Q: An arginine on a loop of the target, a MarR family DNA-binding transcriptional regulator from Corynebacterium spheniscorum, meets both the framework and CDR3 of a nanobody binder.

Target: MWCIVSENKDLPIVSSELRSVLRQGSYVMRLLDHGDSLLTTRNLATLNTLANRPLSVSWIARINGFTQAAASQLVNRLEADGLVMRRTDPQDRRGVLVEVTPKGHESRLIEAQRRNSALKEYLQDLNDEELHKLREALPLLNRVFSACIAEWTPPEMVPPAAPDNY

Starting nanobody: QVQLQESGGGLVQAGGSLRLSCAASGSIFNTGLMGWYRQAPGKQRELVAVINRRGTSYADSVKGRFTISRDNAKNTVYLQMDSLRPEDTAVYYCNALLVGDGIRDYWGQGTQVTVSS

Folding the sequences together gives this model.
């Protein structure tokens, strides 16, 4: 009785609903792999992860929730398709970094646009007020997710700065 | 517009100390891995130190001499630089690294640190 939680009463509801929405969203992304997909969800996620910085296979695995072996195999396939390339880490000559090629950038942007278009077909069933509410909410969700990721990203694993022309 | 702003640079004698500050917007401060990089003339920008809520990391060249810290109430990150050497001379940049669908960097304007022998 005594320990009244002084939190906003919406917090437990939003937390529960957000967890459910995230589970459904993950499933929707896998369903989009079945259409005219040029890249699987895993391939697209990997290319997006690399878009602004080259990364080691270990970083790719960590950010995307892959095992080391799965990430290595995925990178091998992307390299064979000309979407990424390996190069020596300029800050550790024993290290190898993966970077996106121009073809890889083109492929990821085309696939992202295709997936955005597919989602738009379902979003247009919302009225203007509902869509406006979603637009206002998304930056808040991004802020929450980014704070969580920042807390759980080990500082000792910060990737090198991208080269000036990357 | 300006999301990260450094201050506290200057000229100091070898063996001396400086404290750099980086004021960040609340949204950037709470969503990024905060850190310091430096760039000497003709060299690549290199990592100096990084901090999040779980810990810190330092470049080998500064371990034991530099300390990164944060003040969450002021949305500010600090770099305490002790036992400065001439090779620490560089422009020091505050950085926020956002890890999400991809990786994005936010950079301050930089503050010059000059260590005279």
């Amino acid at each position: 009785m005594w320990c009244i939680v002084s939190e906003n009463k919406d917090l437990p509801i939003v937390s529960s609903e957000l967890r459910s929405v995230l589970r459904q969203g993950s499933y929707v992304m896998r369903l989009l792999d079945h259409g005219d997909s040029l890249l699987t969800t895993r391939n697209l996620a990997t290319l997006n992860t690399l878009a602004n910085r080259p990364l080691s296979v270990s970083w790719i695995a960590r950010i995307n929730g892959f095992t080391q072996a799965a990430a290595s195999q995925l990178v091998n396939r992307l390299e064979a398709d000309g979407l990424v390339m390996r190069r020596t880490d300029p800050q550790d000559r024993r290290g190898v970094l993966v970077e996106v090629t121009p073809k890889g950038h083109e492929s990821r942007l085309i696939e992202a646009q295709r997936r955005n278009s597919a989602l738009k077909e379902y979003l247009q069933d919302l009225n203007d007020e509902e869509l406006h509410k979603l637009r206002e909410a998304l930056p808040l969700l991004n802020r929450v997710f980014s704070a969580c990721i920042a807390e759980w990203t080990p500082p000792e694993m910060v990737p090198p700065a991208a080269p000036d022309n990357y | 517009q300006v999301q990260l702003q450094e201050s506290g640079g200057g000229l100091v004698q070898a063996g001396g100390s400086l404290r750099l500050s980086c004021a960040a917007s609340g949204s950037i401060f709470n969503t990024g891995l905060m850190g310091w990089y430096r760039q000497a003339p003709g060299k690549q920008r290199e990592l100096v130190a990084v901090i999040n809520r779980r810990g810190t990391s330092y470049a080998d060249s500064v371990k034991g001499r530099f300390t990164i810290s944060r003040d969450n109430a002021k949305n500010t990150v600090y770099l305490q630089m002790d036992s400065l050497r001439p090779e620490d001379t560089a422009v020091y940049y505050c950085n926020a690294l956002l890890v999400g669908d991809g990786i994005r960097d936010y950079w301050g304007q930089g503050t010059q640190v000059t260590v005279s022998s």

How do they fit together?

A: That arginine, target Arg53, forms a salt bridge with binder Asp105. CDR1 and CDR2 lie along a target helix and the proline-rich tail beyond it. All structures and outcomes here are computed, not measured. Numbering is sequential along each chain, with no antibody scheme.

Q: Does the binder mutant Leu33Ile, Ile103Leu bind more tightly than the start?

A: Yes, tighter binding is predicted, making it the running best. In CDR1, Ile33 keeps target Val158 and adds Ala150 and Thr153. In CDR3, Leu103 stays against target Arg53 and trades Leu55 for Thr49 and Pro159. Either reshaped hydrophobic side chain may fit better.

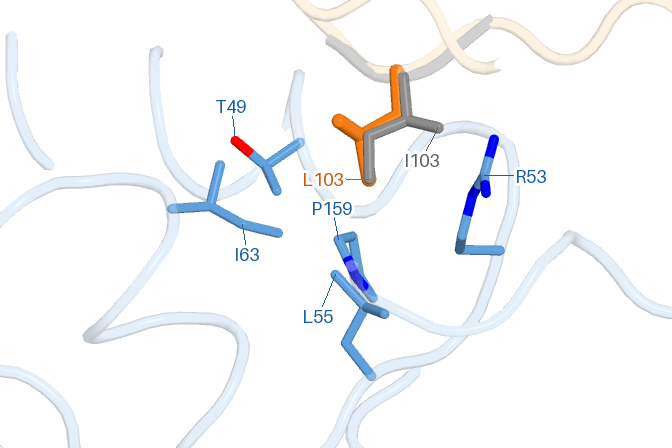
Ile103Leu (old side chain gray, new orange) with target Thr49, Arg53, Leu55 and Pro159 (blue). Only one of the repeated predictions is pictured each time, with dashes for its possible hydrogen bonds; only those that persist from model to model count as bonds in the text.

Q: Might Ile33Thr with Leu103Ser be expected to bind more poorly?

A: Yes, far poorer binding is expected. No reliable bound structure emerges, perhaps because small polar side chains cannot replace the nonpolar packing around target Val158 and Pro159.

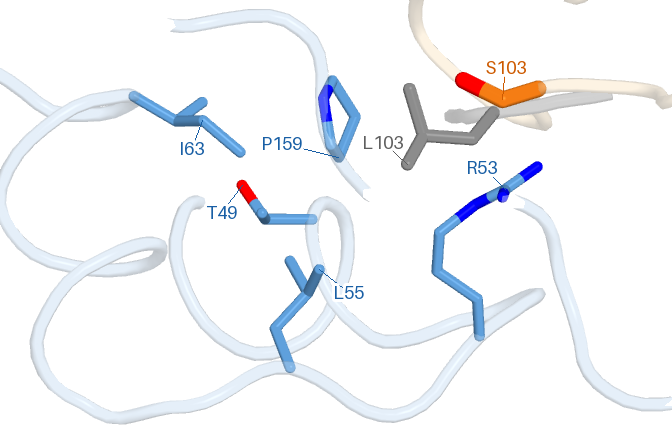
Leu103Ser with target Thr49, Arg53 and Pro159.

Q: Does Asn52Tyr with Asp105Val leave binding intact?

A: No, it impairs predicted binding. In CDR2, Tyr52 keeps the hydrogen bond to target Thr153's backbone but loses that to Ala150. Val105 touches target Arg53 but cannot form a salt bridge, and the binder shifts.

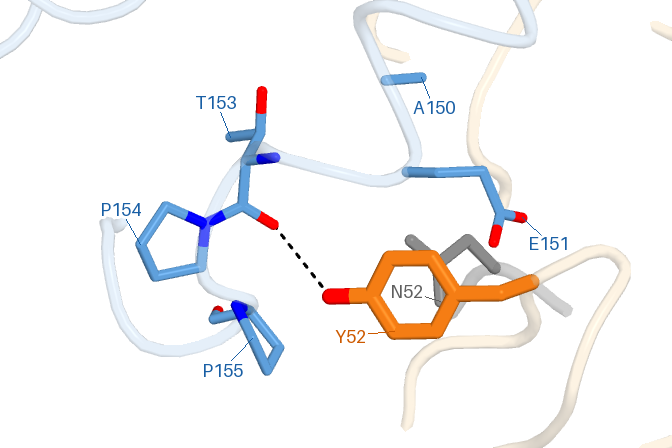
Binder Asn52Tyr with target Ala150, Thr153 and Pro155.

Q: Up, down or flat: how does Leu97Tyr with Asp105Gly affect binding?

A: Sharply down in the prediction, with no dependable placement. In CDR3, Leu97 rests on target Pro159, where tyrosine may be too bulky, and glycine removes the charge that pairs with target Arg53.

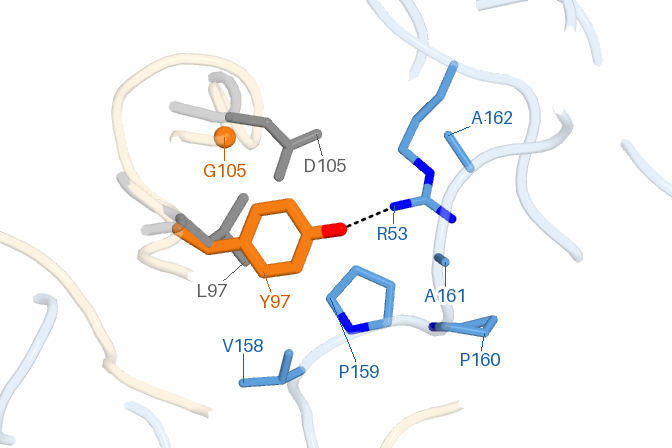
Leu97Tyr and Asp105Gly with target Arg53, Pro159 and Ala161.

Q: Rate binder Arg53Tyr with Leu97Tyr: helps, hurts or neutral?

A: It hurts predicted binding greatly, again leaving the complex uncertain. In the running best, binder Arg53 lies against target Glu151. The recurrence of Tyr97 suggests crowding near target Pro159, though its effect is not isolated.

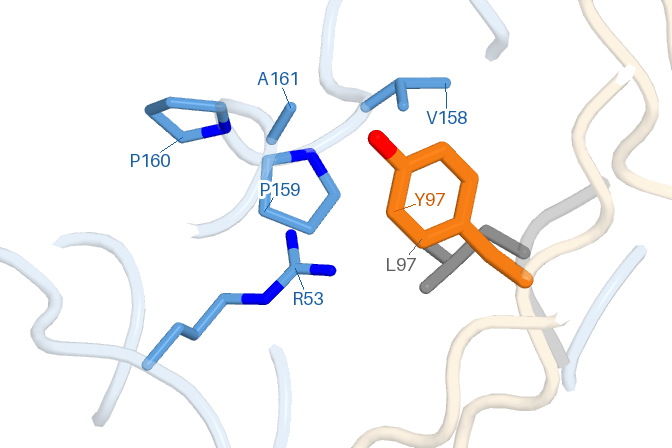
Leu97Tyr with target Arg53, Val158 and Pro159.

Q: Does Asn30Thr with Leu103Val bind more tightly than the running best?

A: No, predicted binding is weaker. Binder position 30 only grazes target Ala147 either way. The shorter Val103 reaches target Leu55 but loses Pro159, and its backbone hydrogen bond moves from target Asn52 to Thr49, possibly seating CDR3 less well.

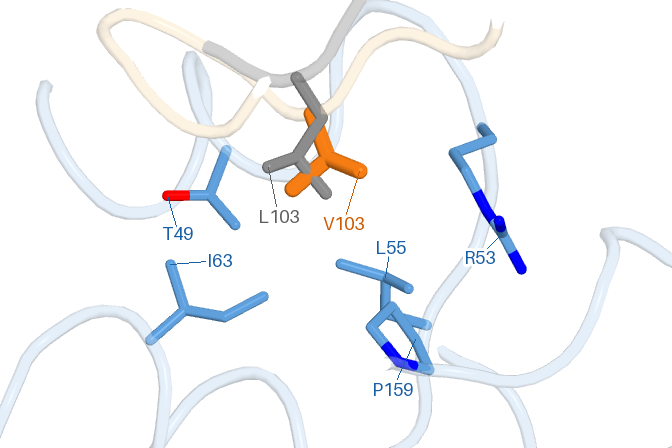
Leu103Val with target Thr49, Leu55 and Pro159.

Q: Might Ile33Phe with Asp105Ile bind more poorly?

A: Yes, poorer binding is expected. The larger Phe33 exchanges target Ala150 and Val158 for Pro155, and the binder moves. Ile105 meets target Pro159 but gives up the Arg53 salt bridge. Either change could be responsible.

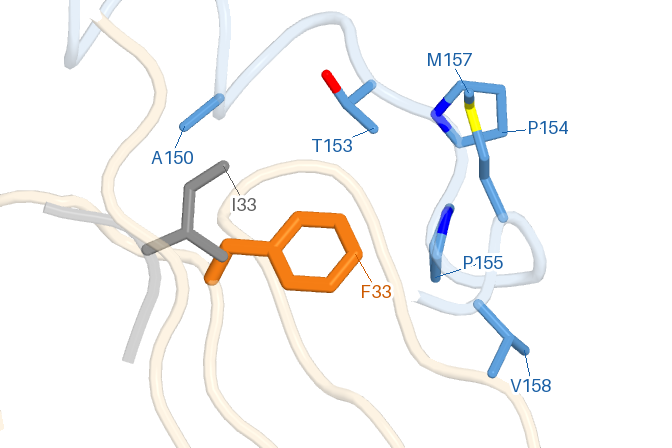
Ile33Phe with target Ala150, Thr153, Pro155 and Val158.

Q: Does Gly55Tyr with Leu103Tyr leave binding intact?

A: Yes, predicted binding is essentially untouched, so the running best stays. In CDR2, Tyr55 gains packing along target Thr153 to Pro155. Tyr103 keeps target Thr49 and Pro159 while trading Arg53 for Ile63. Losses elsewhere, including binder Val50 against target Pro155, may offset the gains.

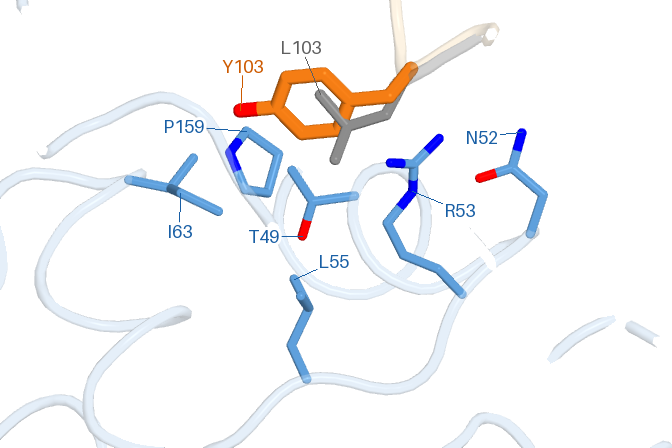
Leu103Tyr with target Thr49, Ile63 and Pro159.

Q: Up, down or flat for Thr31Glu with Gly102Thr?

A: Up, by prediction, and both mutations carry forward. Glu31 keeps CDR1 against target Arg143 and Ser146; its charge may suit the arginine, although no salt bridge appears. Where glycine makes little contact, Thr102 lies against target Asn48 and Ala51 and hydrogen-bonds to target Asn52.

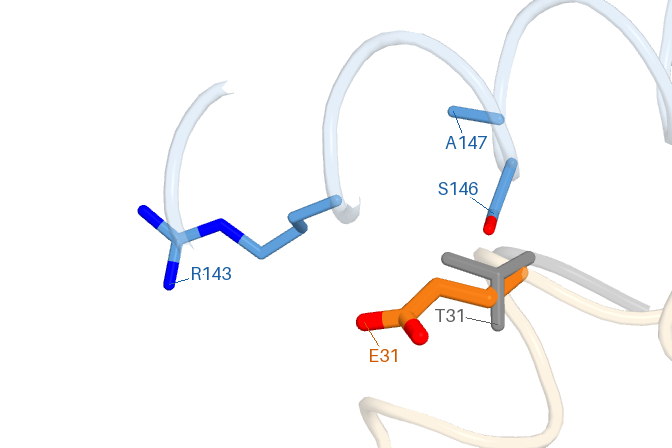
Thr31Glu with target Arg143, Ser146 and Ala147.

Q: Rate Gly32Arg, Gly55Asn and Asn95Ser together: helps, hurts or neutral?

A: They hurt modelled binding badly. Arg32, like glycine, merely brushes target Ala150, Asn55 settles on Pro155, and Ser95 loses a faint contact with Ala161. Binder Tyr37 and Gln39 lose hydrogen bonds to target Ala161 and Asp164, which may loosen the hold on the tail.

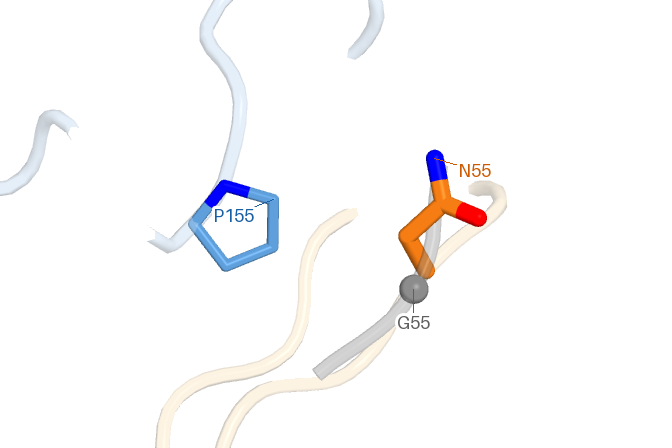
Gly55Asn with target Pro155.

Q: Does binder Asn52Val with Leu103His bind more tightly than the running best?

A: No, computed binding is weaker. Val52 still touches target Pro155, but lacks the amide that bonds to the Ala150 and Thr153 backbone. His103 keeps its backbone hydrogen bonds but loses the packing against target Arg53.

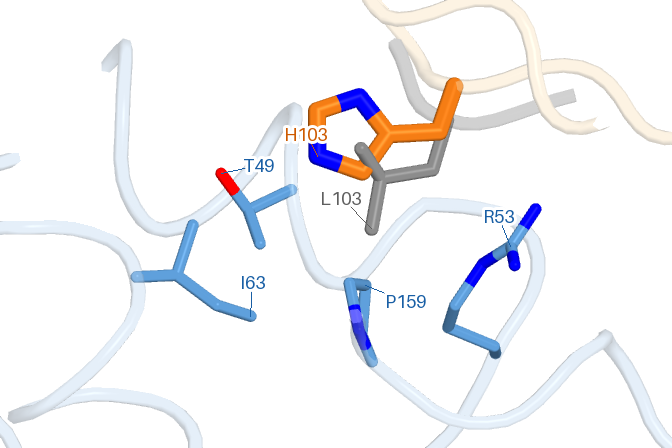
Leu103His with target Thr49, Arg53 and Pro159.

Q: Might Leu97Val with Thr102Leu bind more poorly?

A: No, similar binding is expected, and neither mutation is kept. Binder position 97 switches from target Pro159 to Val158, while Leu102 retains only target Asn48. A new salt bridge from binder Arg54 to target Glu151 may compensate.

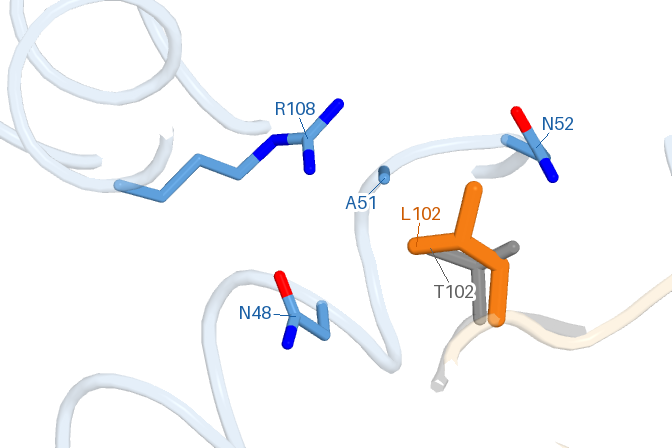
Thr102Leu with target Asn48, Ala51 and Asn52.

Q: Do Gly32Met, Met34Leu and Arg104Glu leave binding intact?

A: Yes, and they improve it in the prediction, giving a new running best. Glu104 hydrogen-bonds to target Asn52 as binder Thr102 loses that bond, and a negative charge may sit better near target Arg53. Met32 only skims target Ala150 and Leu34 makes no lasting contact, so contacts cannot explain any part they play.

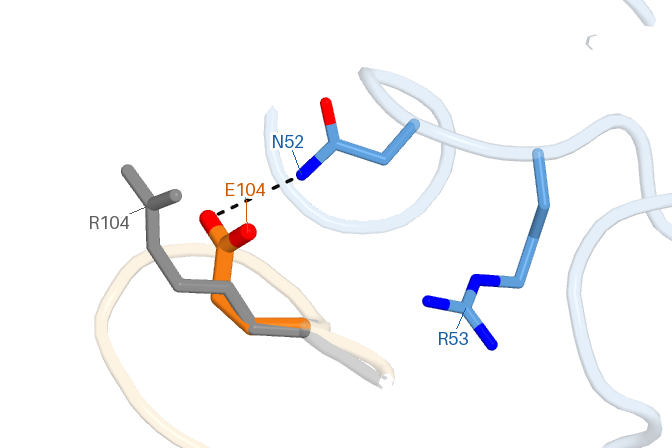
Arg104Glu with target Asn52 and Arg53.

Q: Up, down or flat for binder Arg53Gln with Asp105Glu?

A: Far down, as predicted. Gln53 still meets target Glu151. Glu105 keeps the salt bridge to target Arg53 but loses Ala161 and the Ala162 backbone, and framework bonds to target Ala161 and Asp164 disappear. The longer acid may unsettle the tail.

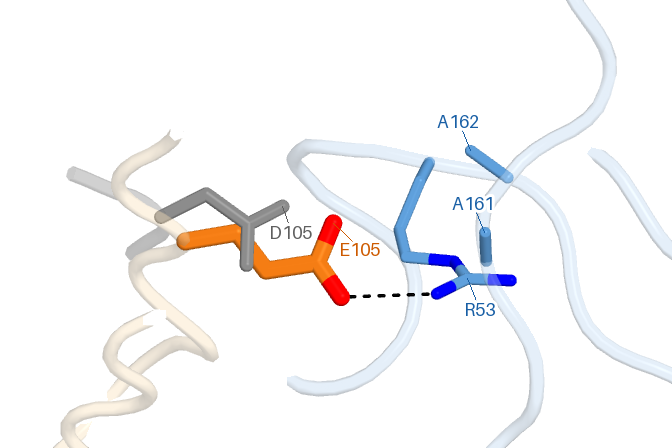
Asp105Glu with target Arg53, Ala161 and Ala162.

Q: Rate Arg54Pro with Ser57Ala: helps, hurts or neutral?

A: Neutral in the prediction, so the running best stands. In CDR2, Pro54 keeps target Trp152 and swaps Glu151 for Pro154, while Ala57 stays on target Pro155. Packing may matter more than polarity here.

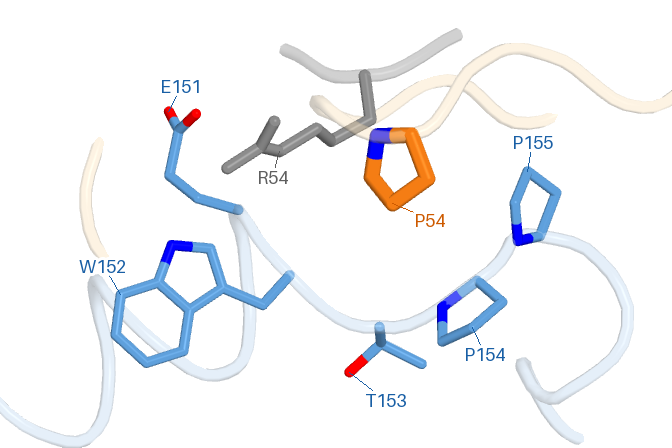
Arg54Pro with target Glu151, Trp152 and Pro154.

Q: Which design is best overall?

A: The one carrying Thr31Glu, Gly32Met, Leu33Ile, Met34Leu, Gly102Thr, Ile103Leu and Arg104Glu. It is predicted to bind far better than the start, with a confidently modelled interface.

Its sequence is: QVQLQESGGGLVQAGGSLRLSCAASGSIFNEMILGWYRQAPGKQRELVAVINRRGTSYADSVKGRFTISRDNAKNTVYLQMDSLRPEDTAVYYCNALLVGDTLEDYWGQGTQVTVSS

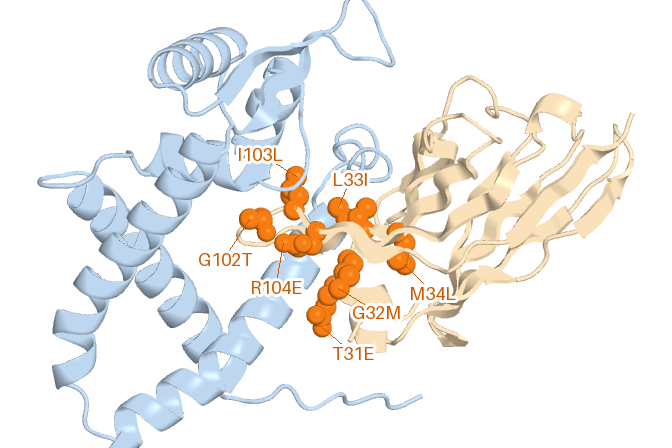
The final complex, target pale blue and binder pale orange, with side chains that differ from the start as orange spheres.

Q: What does this target want from a binder?

A: Since mutations come in groups, single-position preferences are inferences. In CDR3, the predictions favor Asp105, linking target Arg53 to the tail, and Leu103 against that arginine, with polar Thr102 and acidic Glu104 near target Asn48 and Asn52.

Along the helix and tail, they favor binder Glu31 beside target Arg143, modest aliphatic side chains at binder positions 33 and 97, and the amide of binder Asn52 for bonding to target backbone. Framework Tyr37, Gln39, Gln44 and Arg45 supply polar contacts at target Ala161 and Asp164. Binder positions 54 and 57 appear tolerant.

In the binder, the predictions argue against tyrosine at 97, threonine or phenylalanine at 33, serine, valine or histidine at 103, losing the amide at 52, and replacing Asp105, even with glutamate.